# Designing a minibinder against the flagellar export chaperone FliS

The target is FliS from Candidimonas sp.

Target sequence: MTPSTHSGAGGRHAAAYARVGLQTRVGSASPTQLIALLLAGARTDITRASLYFSQGNVAARGRAITHALTIVRNGLIAAIDEQQGSVAAQLRHTYELICYLLLQANARRDPAMLERAGDMLRDVELAWSEATDGK

Starting binder: MGREFLRALMRSHLDSVQRRDESYSEKAREHRKALRRFVKFLFSGGGDDESLDEFFRRMRRRR

Predicted complex (target, then binder):
């Protein structure tokens, strides 16, 4: 009754193993790494939402978009240091535009707006990764 | 697309995050704990989004 041989069969179970590895990473992660995890998680949700768009799975699409919105609003925006003045305002604006695109993509059933949100988030994620690379 | 803008913005954000991470203030420590708890809850399959909003608000109000 041991599913041990299951893990060697392929990378298709990466989502399940990623969740376990993710919980372990969160336990030891710095704030810098936690923000990277949030960015990656929101991007994953957008990728899933795009797939659900093509499948006509409205319930799963809405759930994935809502999960991405929660990450951006309650994780990424909440992590902004509001004492940074214009930097904080520009960060908030960037994230709020992503949230707007996610909301409109779902409400208007417009996968192009979802793709736009994903592209913006990918650019943010890459910029964060490049900045942290110097650490 | 503003790639250079995003690079500068994220560099400034990183500097702030690192500054807070090195701070011994109680607010900085509580902020790090709240962020870690949020990420753990979010990626553990924690459920409804209303629960997540309440959870995060509760972490910020911790008093």

All structures and binding outcomes here come from prediction, and none from measurement.

## Variant 1

Q: The starting binder is the first parent sequence, the best design so far. How does it respond to M10K and L52Q?

A: The pair is predicted to be damaging, and no reliable pose emerges. Binder M10, in helix 1, normally lies against target L91, V124, A127 and W128, while binder L52, in helix 3, has no stable contact. Burying a charge in that nonpolar patch is a plausible cost, though the mutations are not separated.

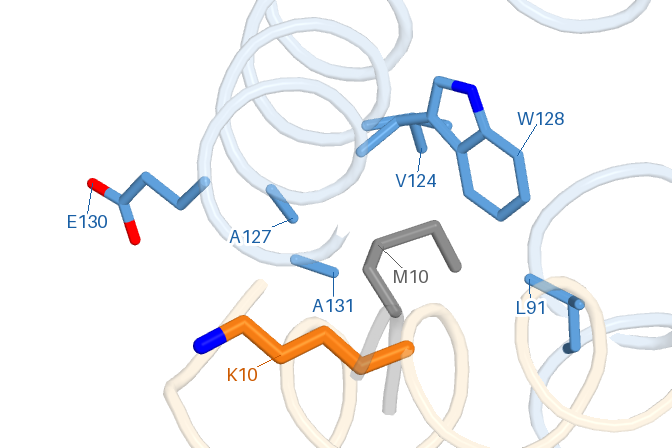
M10K near target L91, V124, A127 and W128, with the old side chain gray, the new one orange and target residues blue. Only one of the repeated predictions is pictured each time, with dashes for its possible hydrogen bonds; the discussion ignores those that don't recur across predictions.

## Variant 2

Q: What does F56L do in helix 3?

A: It is predicted to be neutral. Binder F56 has no consistent partner on the target, and although leucine reaches target N74, the contact brings no evident benefit. The parent sequence stays.

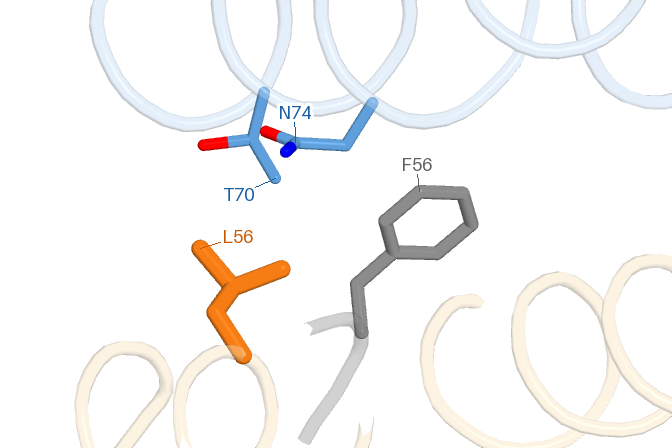
F56L near target T70 and N74, with the old binder overlaid on the new pose.

## Variant 3

Q: How does L52E fare?

A: It is predicted to be tolerated, with no gain, and is not kept. Neither leucine nor glutamate holds a target contact at this helix 3 position, which probably explains why a charge matters so little.

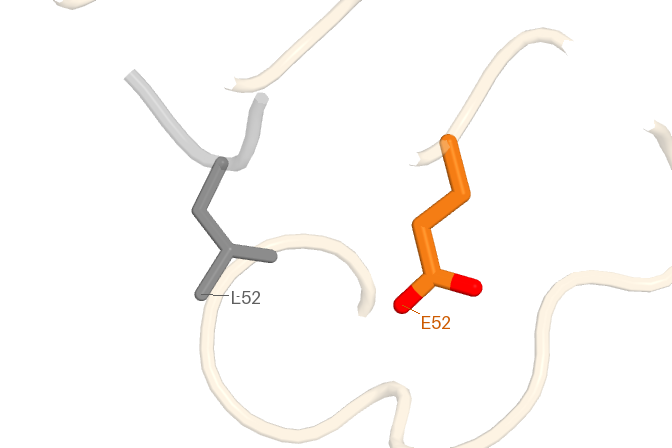
L52E, with the old binder overlaid on the new pose and no target residue near enough to draw.

## Variant 4

Q: What follows from H13F with V39I?

A: The calculation shows no real change, so the parent sequence stands. In helix 1, binder F13 keeps histidine's contacts with target L91 and W128 and adds I35, A79 and I80. In helix 2, binder I39 meets target V26, L34 and L38, as valine does. Losses may offset the additions: binder L9 leaves target V87, M10 leaves L91, and S16 loses its hydrogen bond to D81.

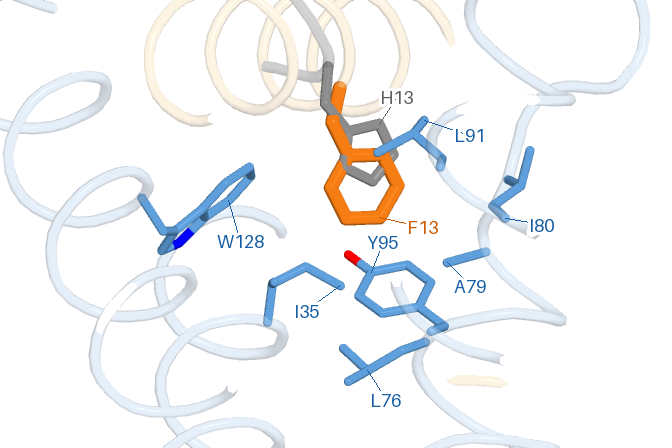
H13F among target I35, A79, I80, L91 and W128.

## Variant 5

Q: What happens with R20Y and D21T in helix 1?

A: The result is a predicted loss, with no dependable pose. In the parent sequence, binder R20 forms a salt bridge with target D81, and binder D21 rests on target P31. Tyrosine cannot supply that charge pairing, but either mutation could be responsible.

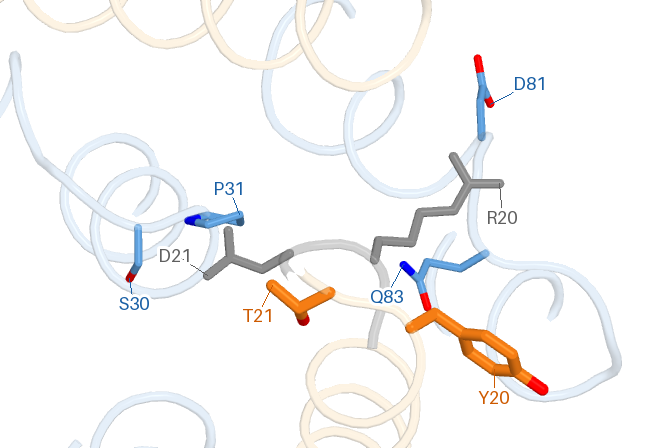
R20Y and D21T near target P31 and D81.

## Variant 6

Q: What is the effect of R36S?

A: It is predicted to be neutral, a doubtful call because the pose is uncertain. Binder R36, in helix 2, hydrogen bonds to the backbone of target V26 and A29 and lies against L34. Serine is probably too short to do the same, so the contacts do not explain the result. R36 stays.

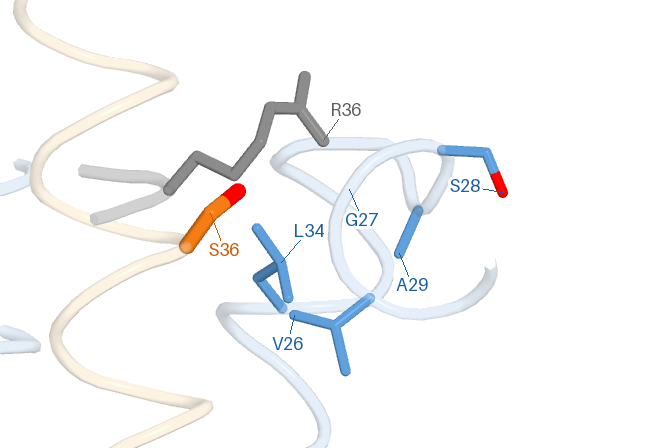
R36S near target V26, A29 and L34.

## Variant 7

Q: How do L9R and V39A compare with the parent sequence?

A: They are disfavored by the calculation, which finds no convincing pose. Binder L9, in helix 1, sits on target V87, Q90 and L91, and binder V39 on target V26, L34 and L38. Adding charge to one largely nonpolar patch and removing bulk from the other could each hurt.

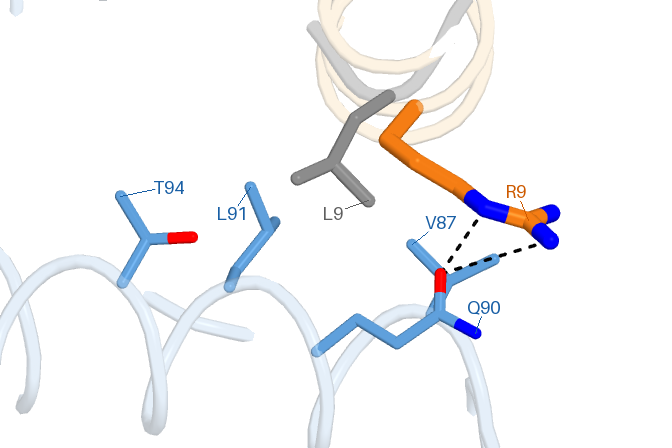
L9R beside target V87, Q90 and L91.

## Variant 8

Q: What comes of pairing M10K with R32Q?

A: The pair is predicted to be deleterious, and the binder cannot be placed reliably. Binder R32, in helix 2, normally touches target P31. Both variants containing M10K lose ground, suggesting that lysine is a poor match for the nonpolar patch around target V124 and W128, although it is never tested alone.

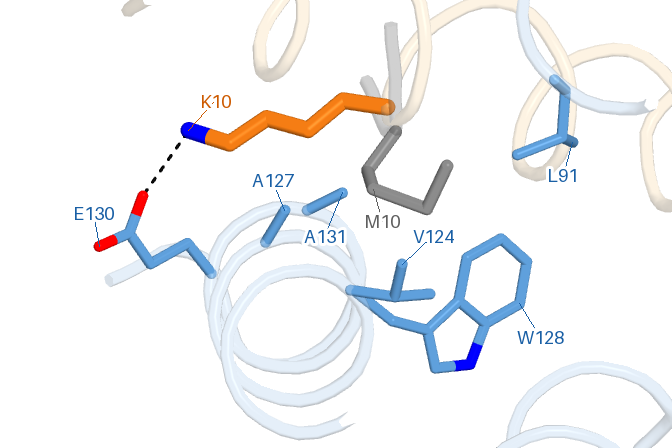
M10K beside target L91, V124, A127 and W128.

## Variant 9

Q: How does Q18L fare in helix 1?

A: It is inferior by the score and yields no trustworthy pose. Binder Q18 only grazes target T32 and K135, so lost contacts hardly explain this. A polar side chain may simply suit this edge of the interface better.

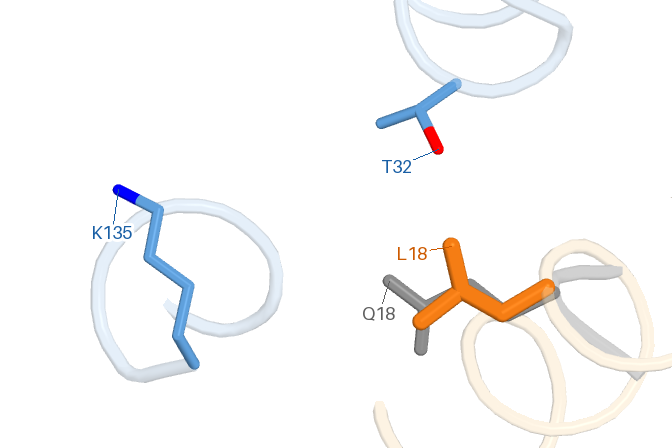
Q18L near target T32 and K135.

## Variant 10

Q: What does L42V do in helix 2?

A: It is predicted to be advantageous and enters the parent sequence. Binder V42 keeps leucine's contact with target I71 and gains a backbone hydrogen bond to target H67. The shorter side chain may let the helix settle closer. The gain comes even though binder R20 loses its salt bridge to target D81.

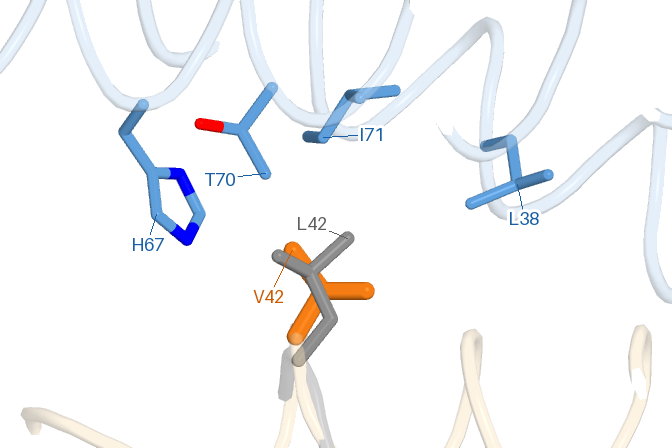
L42V near target H67 and I71.

## Variant 11

Q: What follows from R20L with L35F?

A: The calculation disfavors them. Binder L20 still touches target D81 but lacks the hydrogen bond that R20 now makes to the backbone of target A79. In helix 2, binder F35 keeps target L34, gives up P31, and reaches I35, L38, G75 and A79.

Meanwhile, binder R32 loses target P31, and binder F38 loses target L38 and I71. The new ring may crowd its neighbors, though R20L could also contribute.

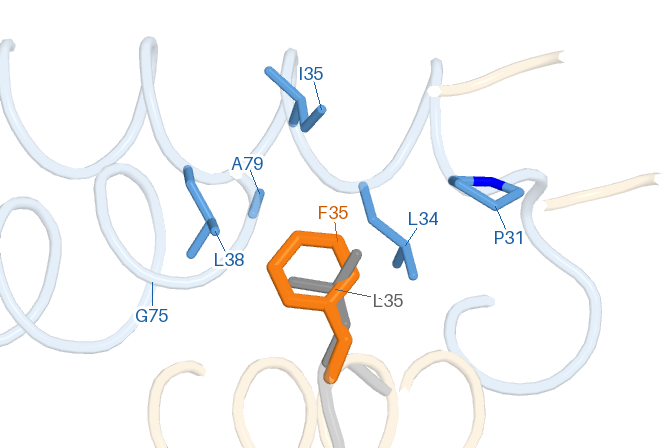
L35F among target P31, L34, I35, L38, G75 and A79.

## Variant 12

Q: How do H13V and L14A fare together in helix 1?

A: They give a predicted gain, and both join the parent sequence. Binder V13 retains target L91 and W128, while binder A14 keeps W128 and A131 but releases T32 and T132. Binder R11 gains contact with target A131, including a hydrogen bond to its backbone, and binder V17 reaches target T32.

Smaller side chains may let the helix seat better, though neither mutation can take sole credit. In exchange, binder R20 loses its bond to target A79, L35 leaves P31, and R36 leaves L34.

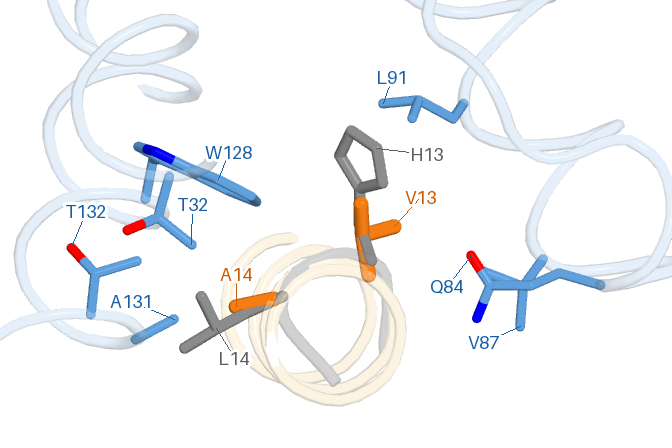
H13V and L14A near target T32, L91, W128, A131 and T132.

## Variant 13

Q: What is the outcome of R7I with L9Y?

A: It is a large predicted loss, with no credible pose. Binder R7, in helix 1, forms a salt bridge with target E130 that isoleucine cannot make. Tyrosine may also fit poorly where binder L9 meets target V87, Q90 and L91. Their separate effects are unknown.

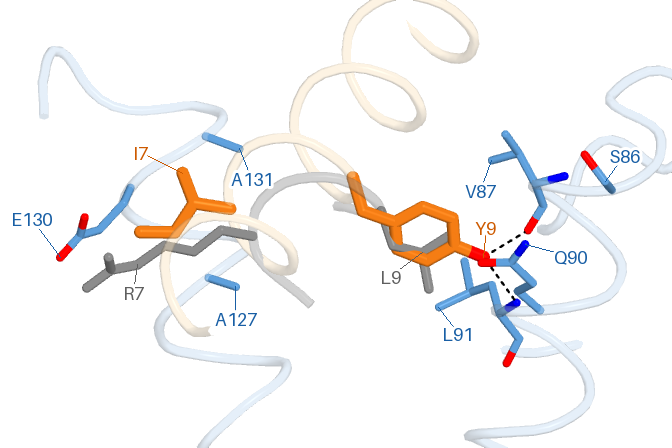
R7I and L9Y near target V87, Q90, L91 and E130.

## Variant 14

Q: What do S12A and A14F do in helix 1?

A: The variant is inferior by the score. Binder A12 stays on target V87 but lacks the backbone hydrogen bond that S12 makes to target Q84. Binder F14 adds target T32, T132 and K135 to alanine's W128 and A131.

Binder L35 regains target P31 and R36 regains L34, but M10 loses L91, and V17 and Q18 lose T32. The ring may prop the helix away, or the missing hydrogen bond may matter more.

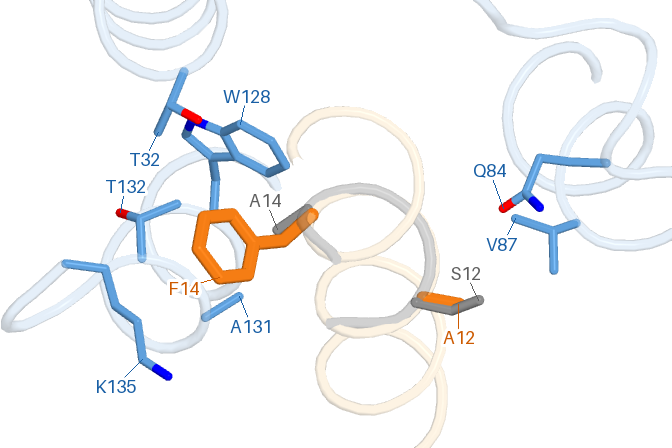
S12A and A14F near target T32, Q84, V87, W128 and A131.

## Variant 15

Q: How does Q18F fare alongside V39I?

A: The pair is predicted to be strongly deleterious, leaving no reliable pose. In the parent sequence, binder Q18 rests on target T32, and binder V39 on target V26, L34 and L38. Since V39I appears in a neutral variant and Q18L is disfavored alone, a nonpolar residue at 18 is the likelier cause.

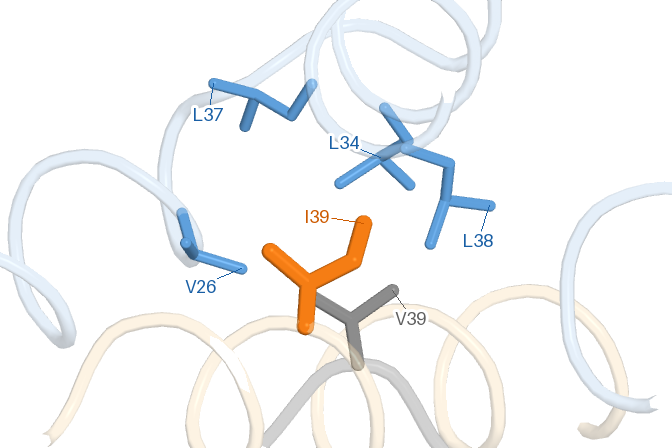
V39I beside target V26, L34 and L38.

## Variant 16

Q: What happens with H31F and F56T?

A: They are predicted to be beneficial, and both pass into the parent sequence. In helix 2, binder F31 keeps histidine's contact with target A79 and adds target P31, while binder L35 gains target P31 and I35. Binder T56 gives up the contact that F56 now has with target N74, and binder R11 loses its hydrogen bond to target A131.

A nonpolar ring plausibly suits the proline and alanine surface, but F56T may share the credit.

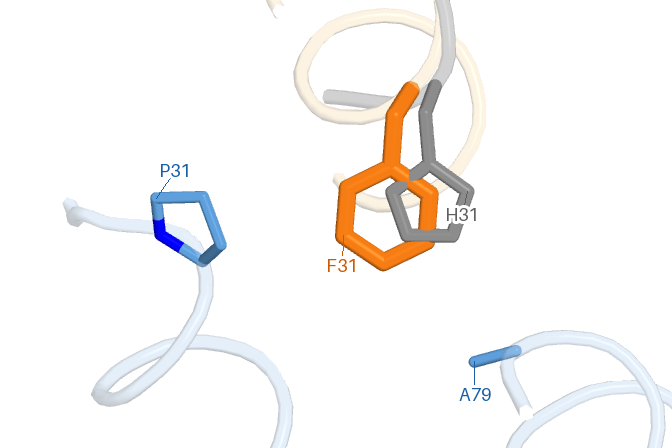
H31F beside target P31 and A79.

## Variant 17

Q: What does F38T do in helix 2?

A: It is predicted to be severely damaging. Binder F38 spans target L38, T70, I71, N74 and G75, whereas threonine only brushes the last two. Glycine has no side chain and leaves room for a ring, so threonine probably leaves a hollow. New contacts of binder V17 with target W128 and binder L52 with target T66 do not compensate.

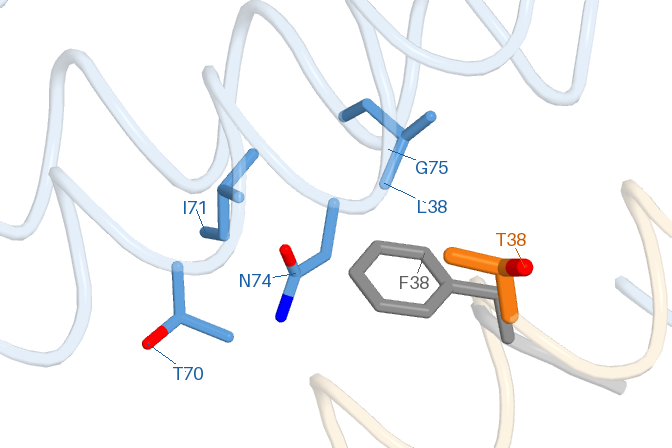
F38T among target L38, T70, I71, N74 and G75.

## Variant 18

Q: How do L9S and A14K fare?

A: They are heavily disfavored by the calculation. Binder S9 loses target Q90 and L91 and scarcely reaches V87, while binder K14 keeps target W128 and A131 and adds T132. Binder M10 also loses target V124, S12 loses V87, and V13 loses L91.

Binder M1 gains target M120, L6 gains A127, and S12 adds a hydrogen bond to Q84. Weaker nonpolar packing along helix 1 probably outweighs these additions, and either mutation may contribute.

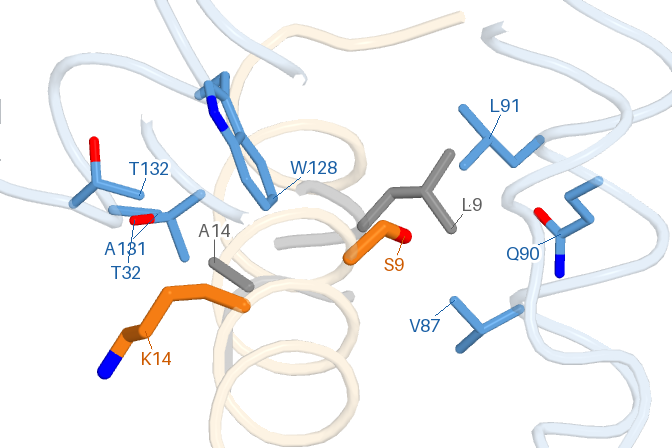
L9S and A14K near target V87, Q90, L91, W128, A131 and T132.

## The final design

The best design is variant 16, carrying H13V, L14A, H31F, L42V and F56T. It is far superior to the start by the score, and its interface is predicted with confidence.

Final binder: MGREFLRALMRSVADSVQRRDESYSEKAREFRKALRRFVKFVFSGGGDDESLDEFTRRMRRRR

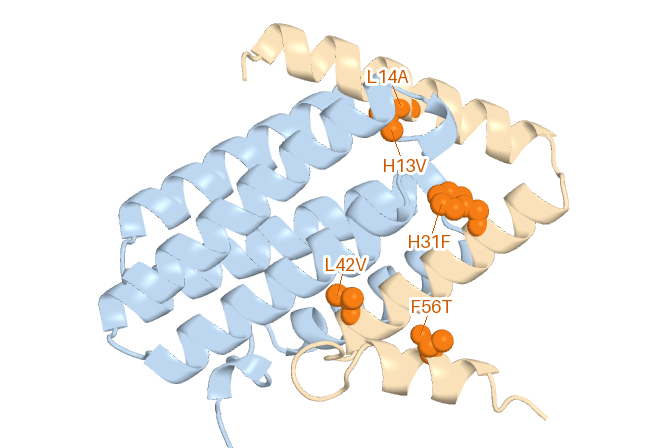
The final complex, with the target pale blue, the binder pale orange and the side chains that differ from the start as orange spheres.

## What the target wants

The predictions favor two binder helices with closely fitted nonpolar faces. In helix 1, L6, L9, M10, V13 and A14 cover target V87, L91, V124, A127, W128 and A131. Leucine at 9, methionine at 10 and small side chains at 13 and 14 are preferred, though that evidence comes from paired mutations.

In helix 2, the clearest preferences are a large ring at 38, against the surface around target I71 and G75, and valine over leucine at 42, near target H67 and I71. Binder F31, L35, V39 and F43 extend the nonpolar face across target A79, P31, L34, V26 and L22.

Polar residues border these faces. In the final model, binder R3, R7 and R20 form salt bridges with target D123, E130 and D81, and glutamine is favored at binder position 18. Positions 52 and 56 in helix 3 appear permissive.

The predictions argue against shrinking F38 or making position 18 nonpolar and, less directly, against charged or polar residues at 9 and 10. Extra bulk at 13, 14 or 35 reaches more of the target, but those variants lose contacts elsewhere and show no predicted gain.